# Binding an acidic strand with a nanobody

How can a binder grip a surface that mixes negative charges, backbone groups and small hydrophobic side chains? This site on a YokE-like PH domain-containing protein from Bacillaceae poses that problem with a glutamate-rich strand and a nearby helix.

Target sequence: MKKLESVLFPGEYIKTKIAGTFEVKEKTGIEYKFGEFLATNKRLIWYTKYPFAHEEVEIHNYSEISRVDIDYSFFTFNSGVSMKIKWASHGDRQFFFENLNELIH

Starting nanobody: EVQLVESGGGVVQPGGSLRLSCAASGFIFRLYDMYWYRQAAGIERELIASIKSDGATNYVDSVKGRFTISRDNSENTMYLQMNSLRAEDTGLYYCAASYTSGNRIDIYWGQGTLVTVSS

All structures and outcomes here come from computation, not from measurement. Numbering runs sequentially along each chain, without an antibody scheme. Every mutation is in the binder, and each mutant is compared with the incumbent, the best design so far.

## Y to W at position 32, R to K at position 104

Q: In CDR1, Y32 has no steady target contact, while R104 in CDR3 lies against target E56 in a salt bridge. What does changing both do?

A: The mutant is superior by the score and becomes the incumbent. W32 stays uninvolved, K104 pairs with target E58, and binder E44 gains a salt bridge to target K2. The new charge pairing may fit better, though neither mutation is tested alone.

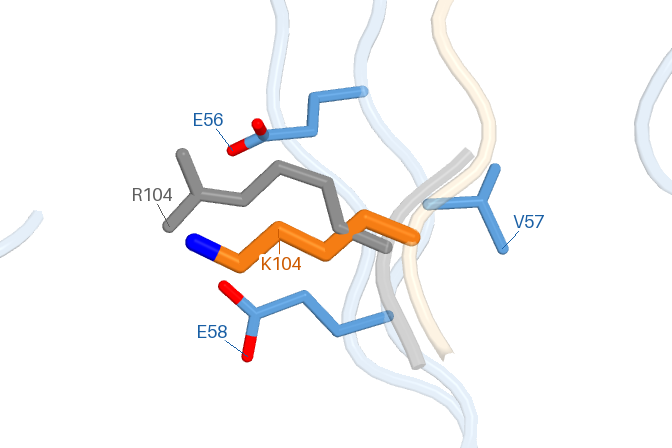
R to K at position 104 near target E56, V57 and E58, with the old side chain gray, the new one orange and target residues blue. These views use one predicted model apiece and draw its polar contacts as dashes; a bond that most other predictions lack is treated as absent in the text.

## S to W at position 98

Q: S98 in CDR3 makes no lasting target contact. How does a large aromatic fare here?

A: It is predicted to stabilize the complex and is kept. W98 rests on target S6 and V7, and framework residues Y37 and W109 add contacts. Covering the helix probably helps.

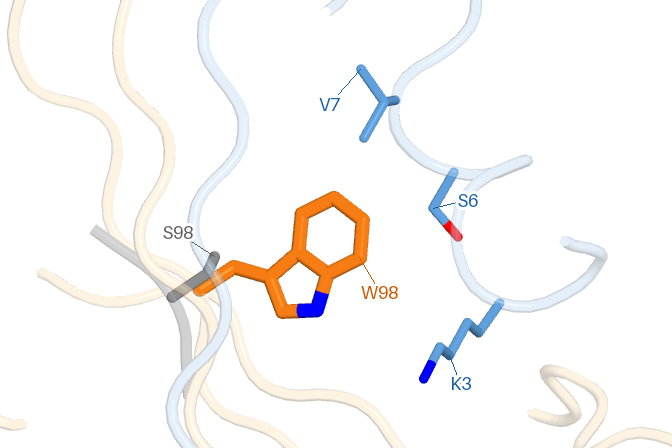
S to W at position 98, with target K3, S6 and V7.

## W to V at position 98, N to S at position 103

Q: W98 covers target S6 and V7, and N103 in CDR3 hydrogen-bonds to the backbone of target I59 through both backbone and side chain. What if both shrink?

A: The mutant scores far below the incumbent. V98 loses the helix, and S103 keeps only the backbone bond. Either loss could be responsible.

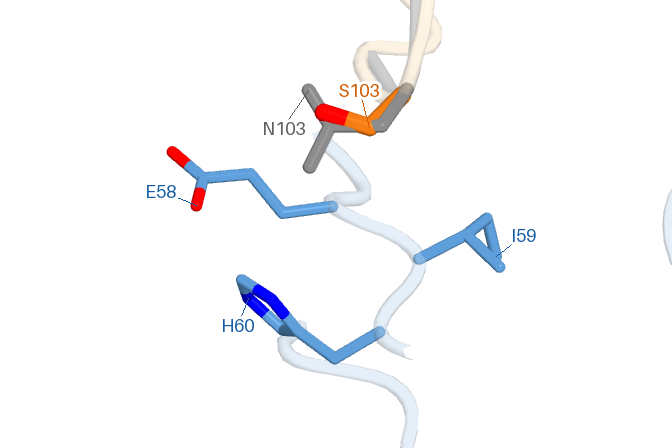
N to S at position 103, with target E58, I59 and H60.

## W to A at position 98, D to K at position 106

Q: W98 touches the helix, while D106 in CDR3 hydrogen-bonds to target H54 near the like charge of target E56. What follows from trimming one and reversing the other's charge?

A: This is a much poorer predicted binder. A98 falls short of the target, and K106 leaves H54 to lie against E56. The lost contacts apparently outweigh any relief from repulsion.

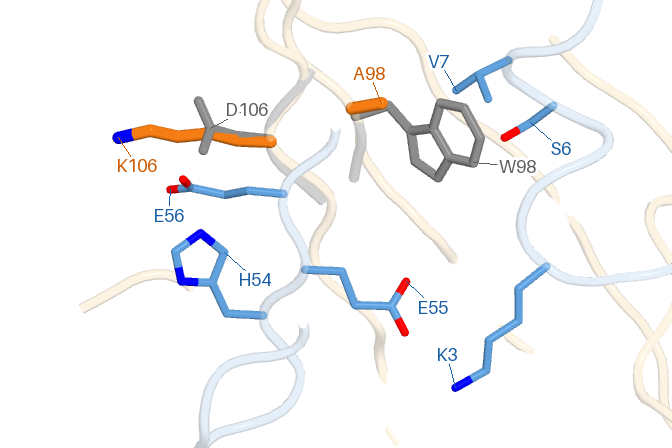
W to A at position 98 and D to K at position 106, with target S6, V7, H54 and E56.

## S to R at position 101

Q: S101 in CDR3 has no regular partner on the target. What does arginine do?

A: It is predicted to be beneficial and carries forward. R101 forms a salt bridge with target E56, suggesting that a long, positive side chain can use the carboxylate that position 104 no longer engages.

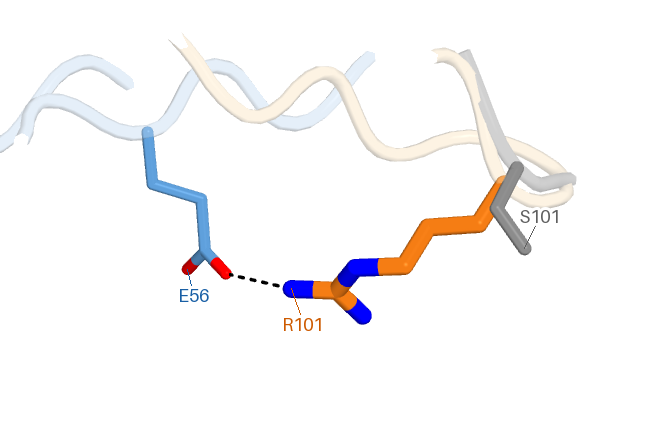
S to R at position 101, with target E56.

## N to Y at position 103, I to W at position 107

Q: N103 bonds to target I59, and I107 in CDR3 rests against target E55, pairing with its backbone. How do aromatics compare?

A: They are far inferior by the score, and the complex cannot be modelled reliably. The rings may crowd the paired strands, but no dependable contacts are available to check.

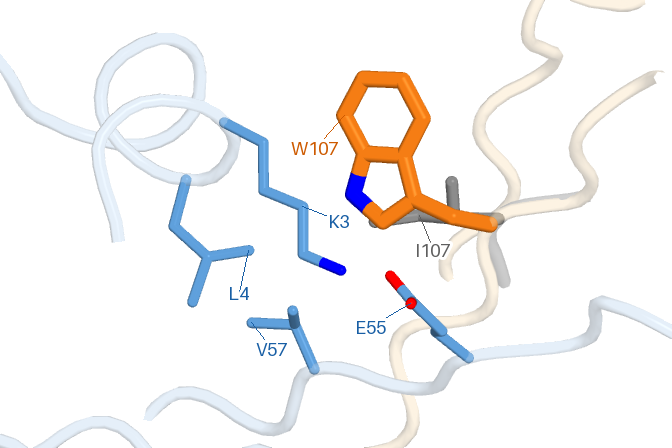
I to W at position 107, overlaid on the earlier pose, with target K3, L4, E55 and V57.

## Y to Q at position 35, W to S at position 98

Q: Y35 in CDR1 has no steady contact, whereas W98 covers target S6 and V7. What happens when both become smaller and polar?

A: The mutant scores above the incumbent and replaces it. S98 loses contact, but Q35 meets target S6, and framework L47 settles against target E5 and S6. Since serine merely restores the starting residue, Q35 plausibly supplies another way to cover the helix, though it is not tested alone.

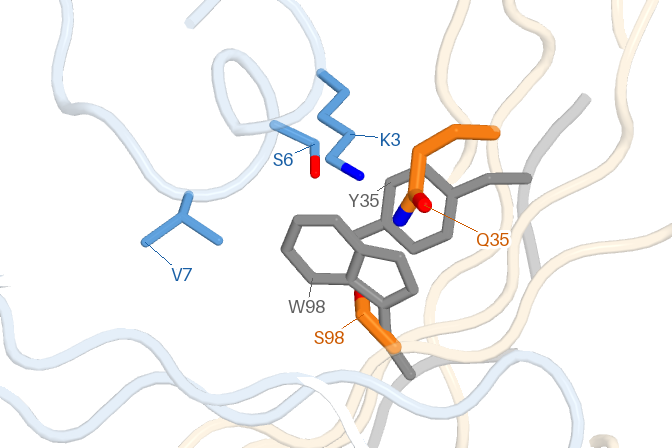
Y to Q at position 35 and W to S at position 98, with target K3, S6 and V7.

## Y to R at position 108

Q: Y108 in CDR3 leans on target H54. Does a positive charge here matter?

A: It is predicted to be about neutral, so tyrosine stays. R108 also leans on H54, perhaps because its flat guanidinium can stand in for a ring. Elsewhere, added packing may offset the loss of binder R101's salt bridge.

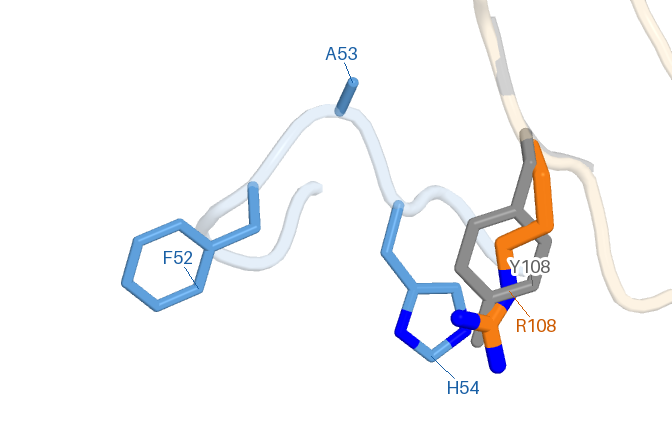
Y to R at position 108, with target F52, A53 and H54.

## I to K at position 107

Q: I107 lies against target E55 and bonds to its backbone. How does lysine fare beside this glutamate?

A: It is predicted to be strongly deleterious. K107 keeps the backbone bond and hydrogen-bonds to target S6, but neither packs against E55 nor forms a salt bridge. Partly burying an unpaired charge may be the cost.

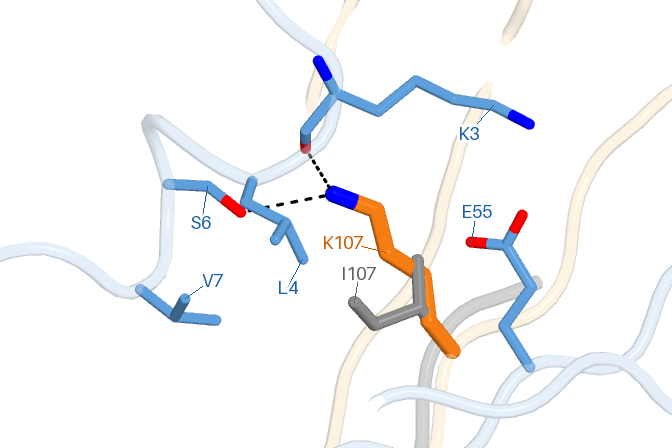
I to K at position 107, with target K3, L4, S6, V7 and E55.

## N to S at position 103

Q: N103 holds target I59 through backbone and side chain. What does serine do on its own?

A: It scores far below the incumbent. Backbone pairing survives but the side-chain bond disappears, probably because serine is too short. This mutation could therefore explain much of the earlier drop alongside V98.

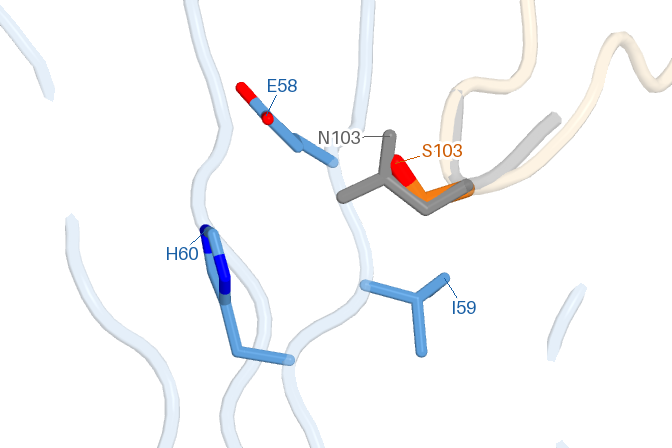
N to S at position 103, beside target E58, I59 and H60.

## R to F at position 101, D to Y at position 106

Q: R101 pairs with target E56, and D106 bonds to target H54. What if rings replace both charges?

A: The mutant is a poorer predicted binder. F101 finds no steady partner, and Y106 rests on E56 without bonding to H54. Packing seems not to repay the lost polar interactions.

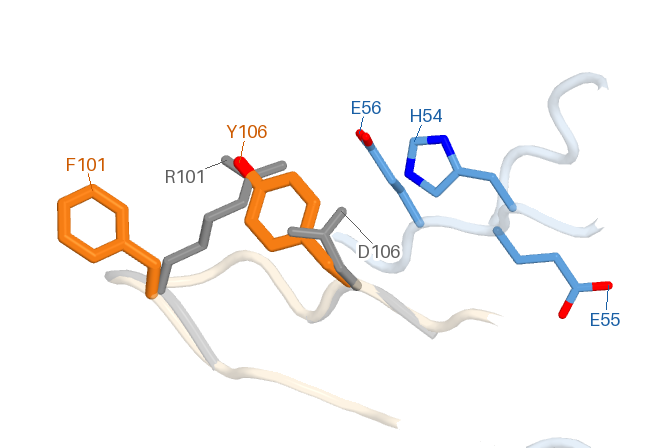
R to F at position 101 and D to Y at position 106, with target H54, E55 and E56.

## N to Q at position 103, I to W at position 105

Q: N103 bonds to target I59, while I105 in CDR3 nestles against target V7 and V57 and pairs with the latter's backbone. What does enlarging both do?

A: It is predicted to destabilize the complex greatly, and no trustworthy binding arrangement emerges. Glutamine may misplace the amide, or tryptophan may overfill the space by the valines.

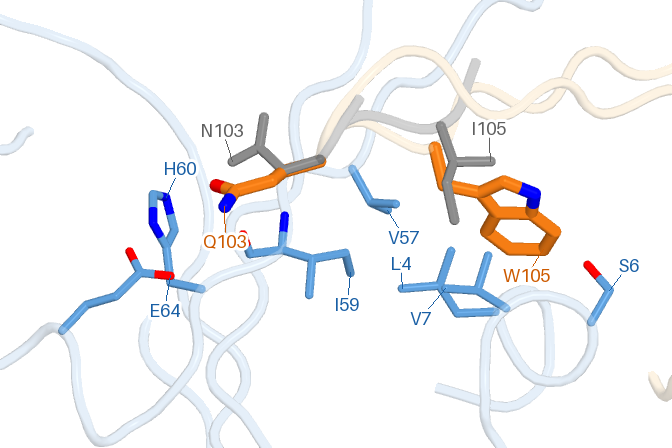
N to Q at position 103 and I to W at position 105, overlaid on the earlier pose, with target V7, V57 and I59.

## D to S at position 106

Q: D106 bonds to target H54 but sits near negatively charged target E56. How does an uncharged residue compare?

A: It is inferior by the score. S106 hydrogen-bonds to E56 instead of H54. Lysine, tyrosine and serine all lose the H54 bond, suggesting that it is worth the repulsion.

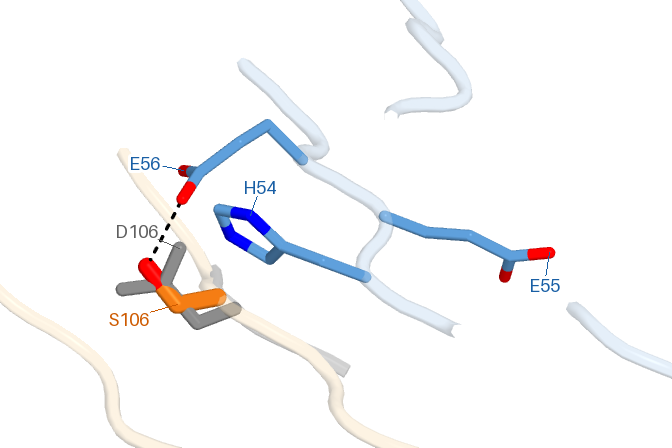
D to S at position 106, with target H54, E55 and E56.

## T to W at position 100

Q: T100 in CDR3 makes no consistent target contact. What does tryptophan bring?

A: The result is a much poorer predicted binder, although W100 reaches target I59. The contacts do not explain the drop.

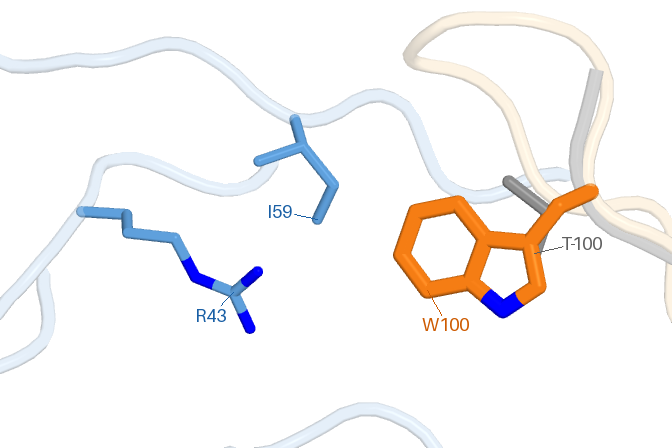
T to W at position 100, with target R43 and I59.

## N to L at position 103, Y to Q at position 108

Q: N103 bonds to target I59, and Y108 touches target H54. What if the first loses an amide and the second gains one?

A: The mutant is far inferior by the score, and its placement is uncertain. Leucine's side chain cannot hydrogen-bond, a plausible cause, though losing the tyrosine may contribute.

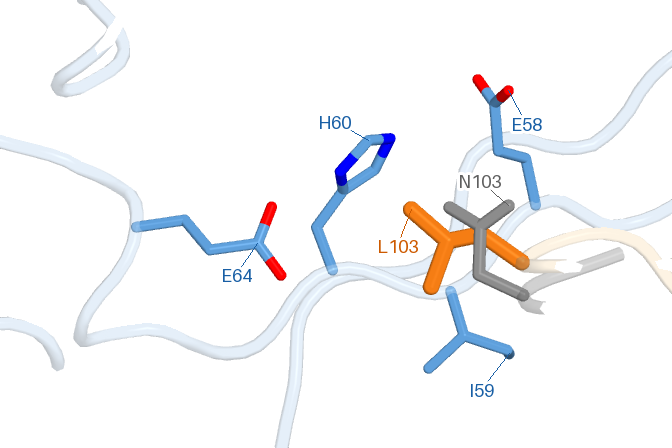
N to L at position 103, overlaid on the earlier pose, with target E58, I59, H60 and E64.

## N to D at position 103

Q: The amide of N103 bonds to the backbone of target I59. How does a carboxylate of similar shape behave?

A: It is predicted to be strongly deleterious, leaving no reliable model of the complex. Aspartate's charged side chain cannot donate a hydrogen bond, which may be decisive, and the acidic strand may also repel it.

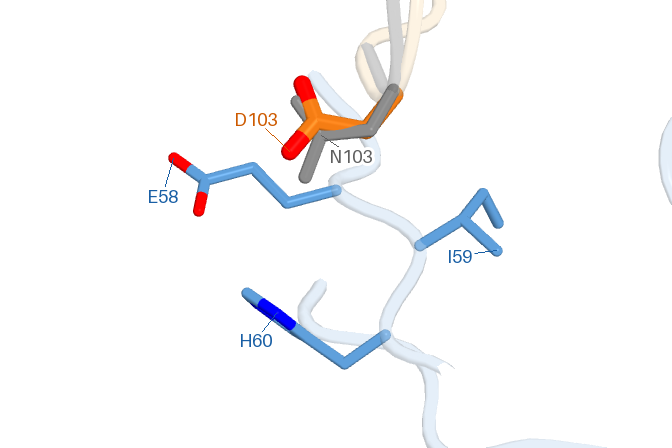
N to D at position 103, with target E58, I59 and H60.

## The resulting design

The best design carries Y to W at position 32, Y to Q at position 35, S to R at position 101 and R to K at position 104, with position 98 back to serine. It scores far above the start, and its interface is predicted with confidence.

Final sequence: EVQLVESGGGVVQPGGSLRLSCAASGFIFRLWDMQWYRQAAGIERELIASIKSDGATNYVDSVKGRFTISRDNSENTMYLQMNSLRAEDTGLYYCAASYTRGNKIDIYWGQGTLVTVSS

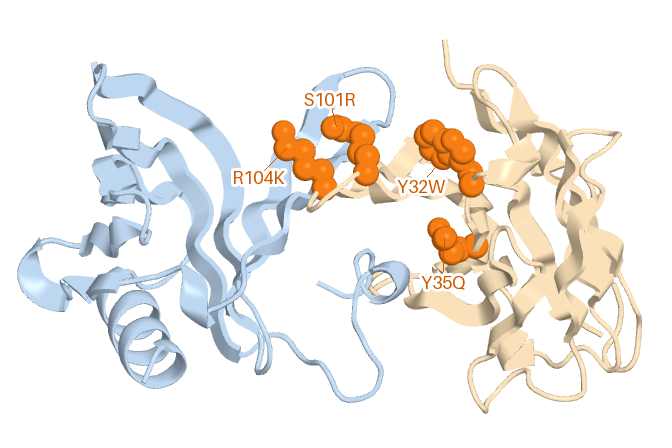
The final complex, with the target pale blue, the binder pale orange and side chains that differ from the start as orange spheres.

## What this target wants from a binder

The predictions favor a binder strand running alongside the target's, with the backbones of N103, I105, I107 and W109 bonded to target I59, V57, E55 and A53, respectively. They favor asparagine at 103 for its side-chain bond, and isoleucine at 105 and 107 for compact hydrophobic packing, although 105 is never changed alone.

Positive charge appears useful where it finds a partner, as R101 does with target E56 and K104 with target E58. Target H54 is best served by aspartate at 106, with either tyrosine or arginine at 108. The helix around target S6 appears to reward coverage, supplied here by binder Q35, Y37 and L47.

The predictions argue against replacing N103, putting lysine at 107, giving up D106 merely to remove repulsion, or placing tryptophan at 100. Tryptophan at 105 or 107 is also suspect, though each appears only alongside a mutation at 103.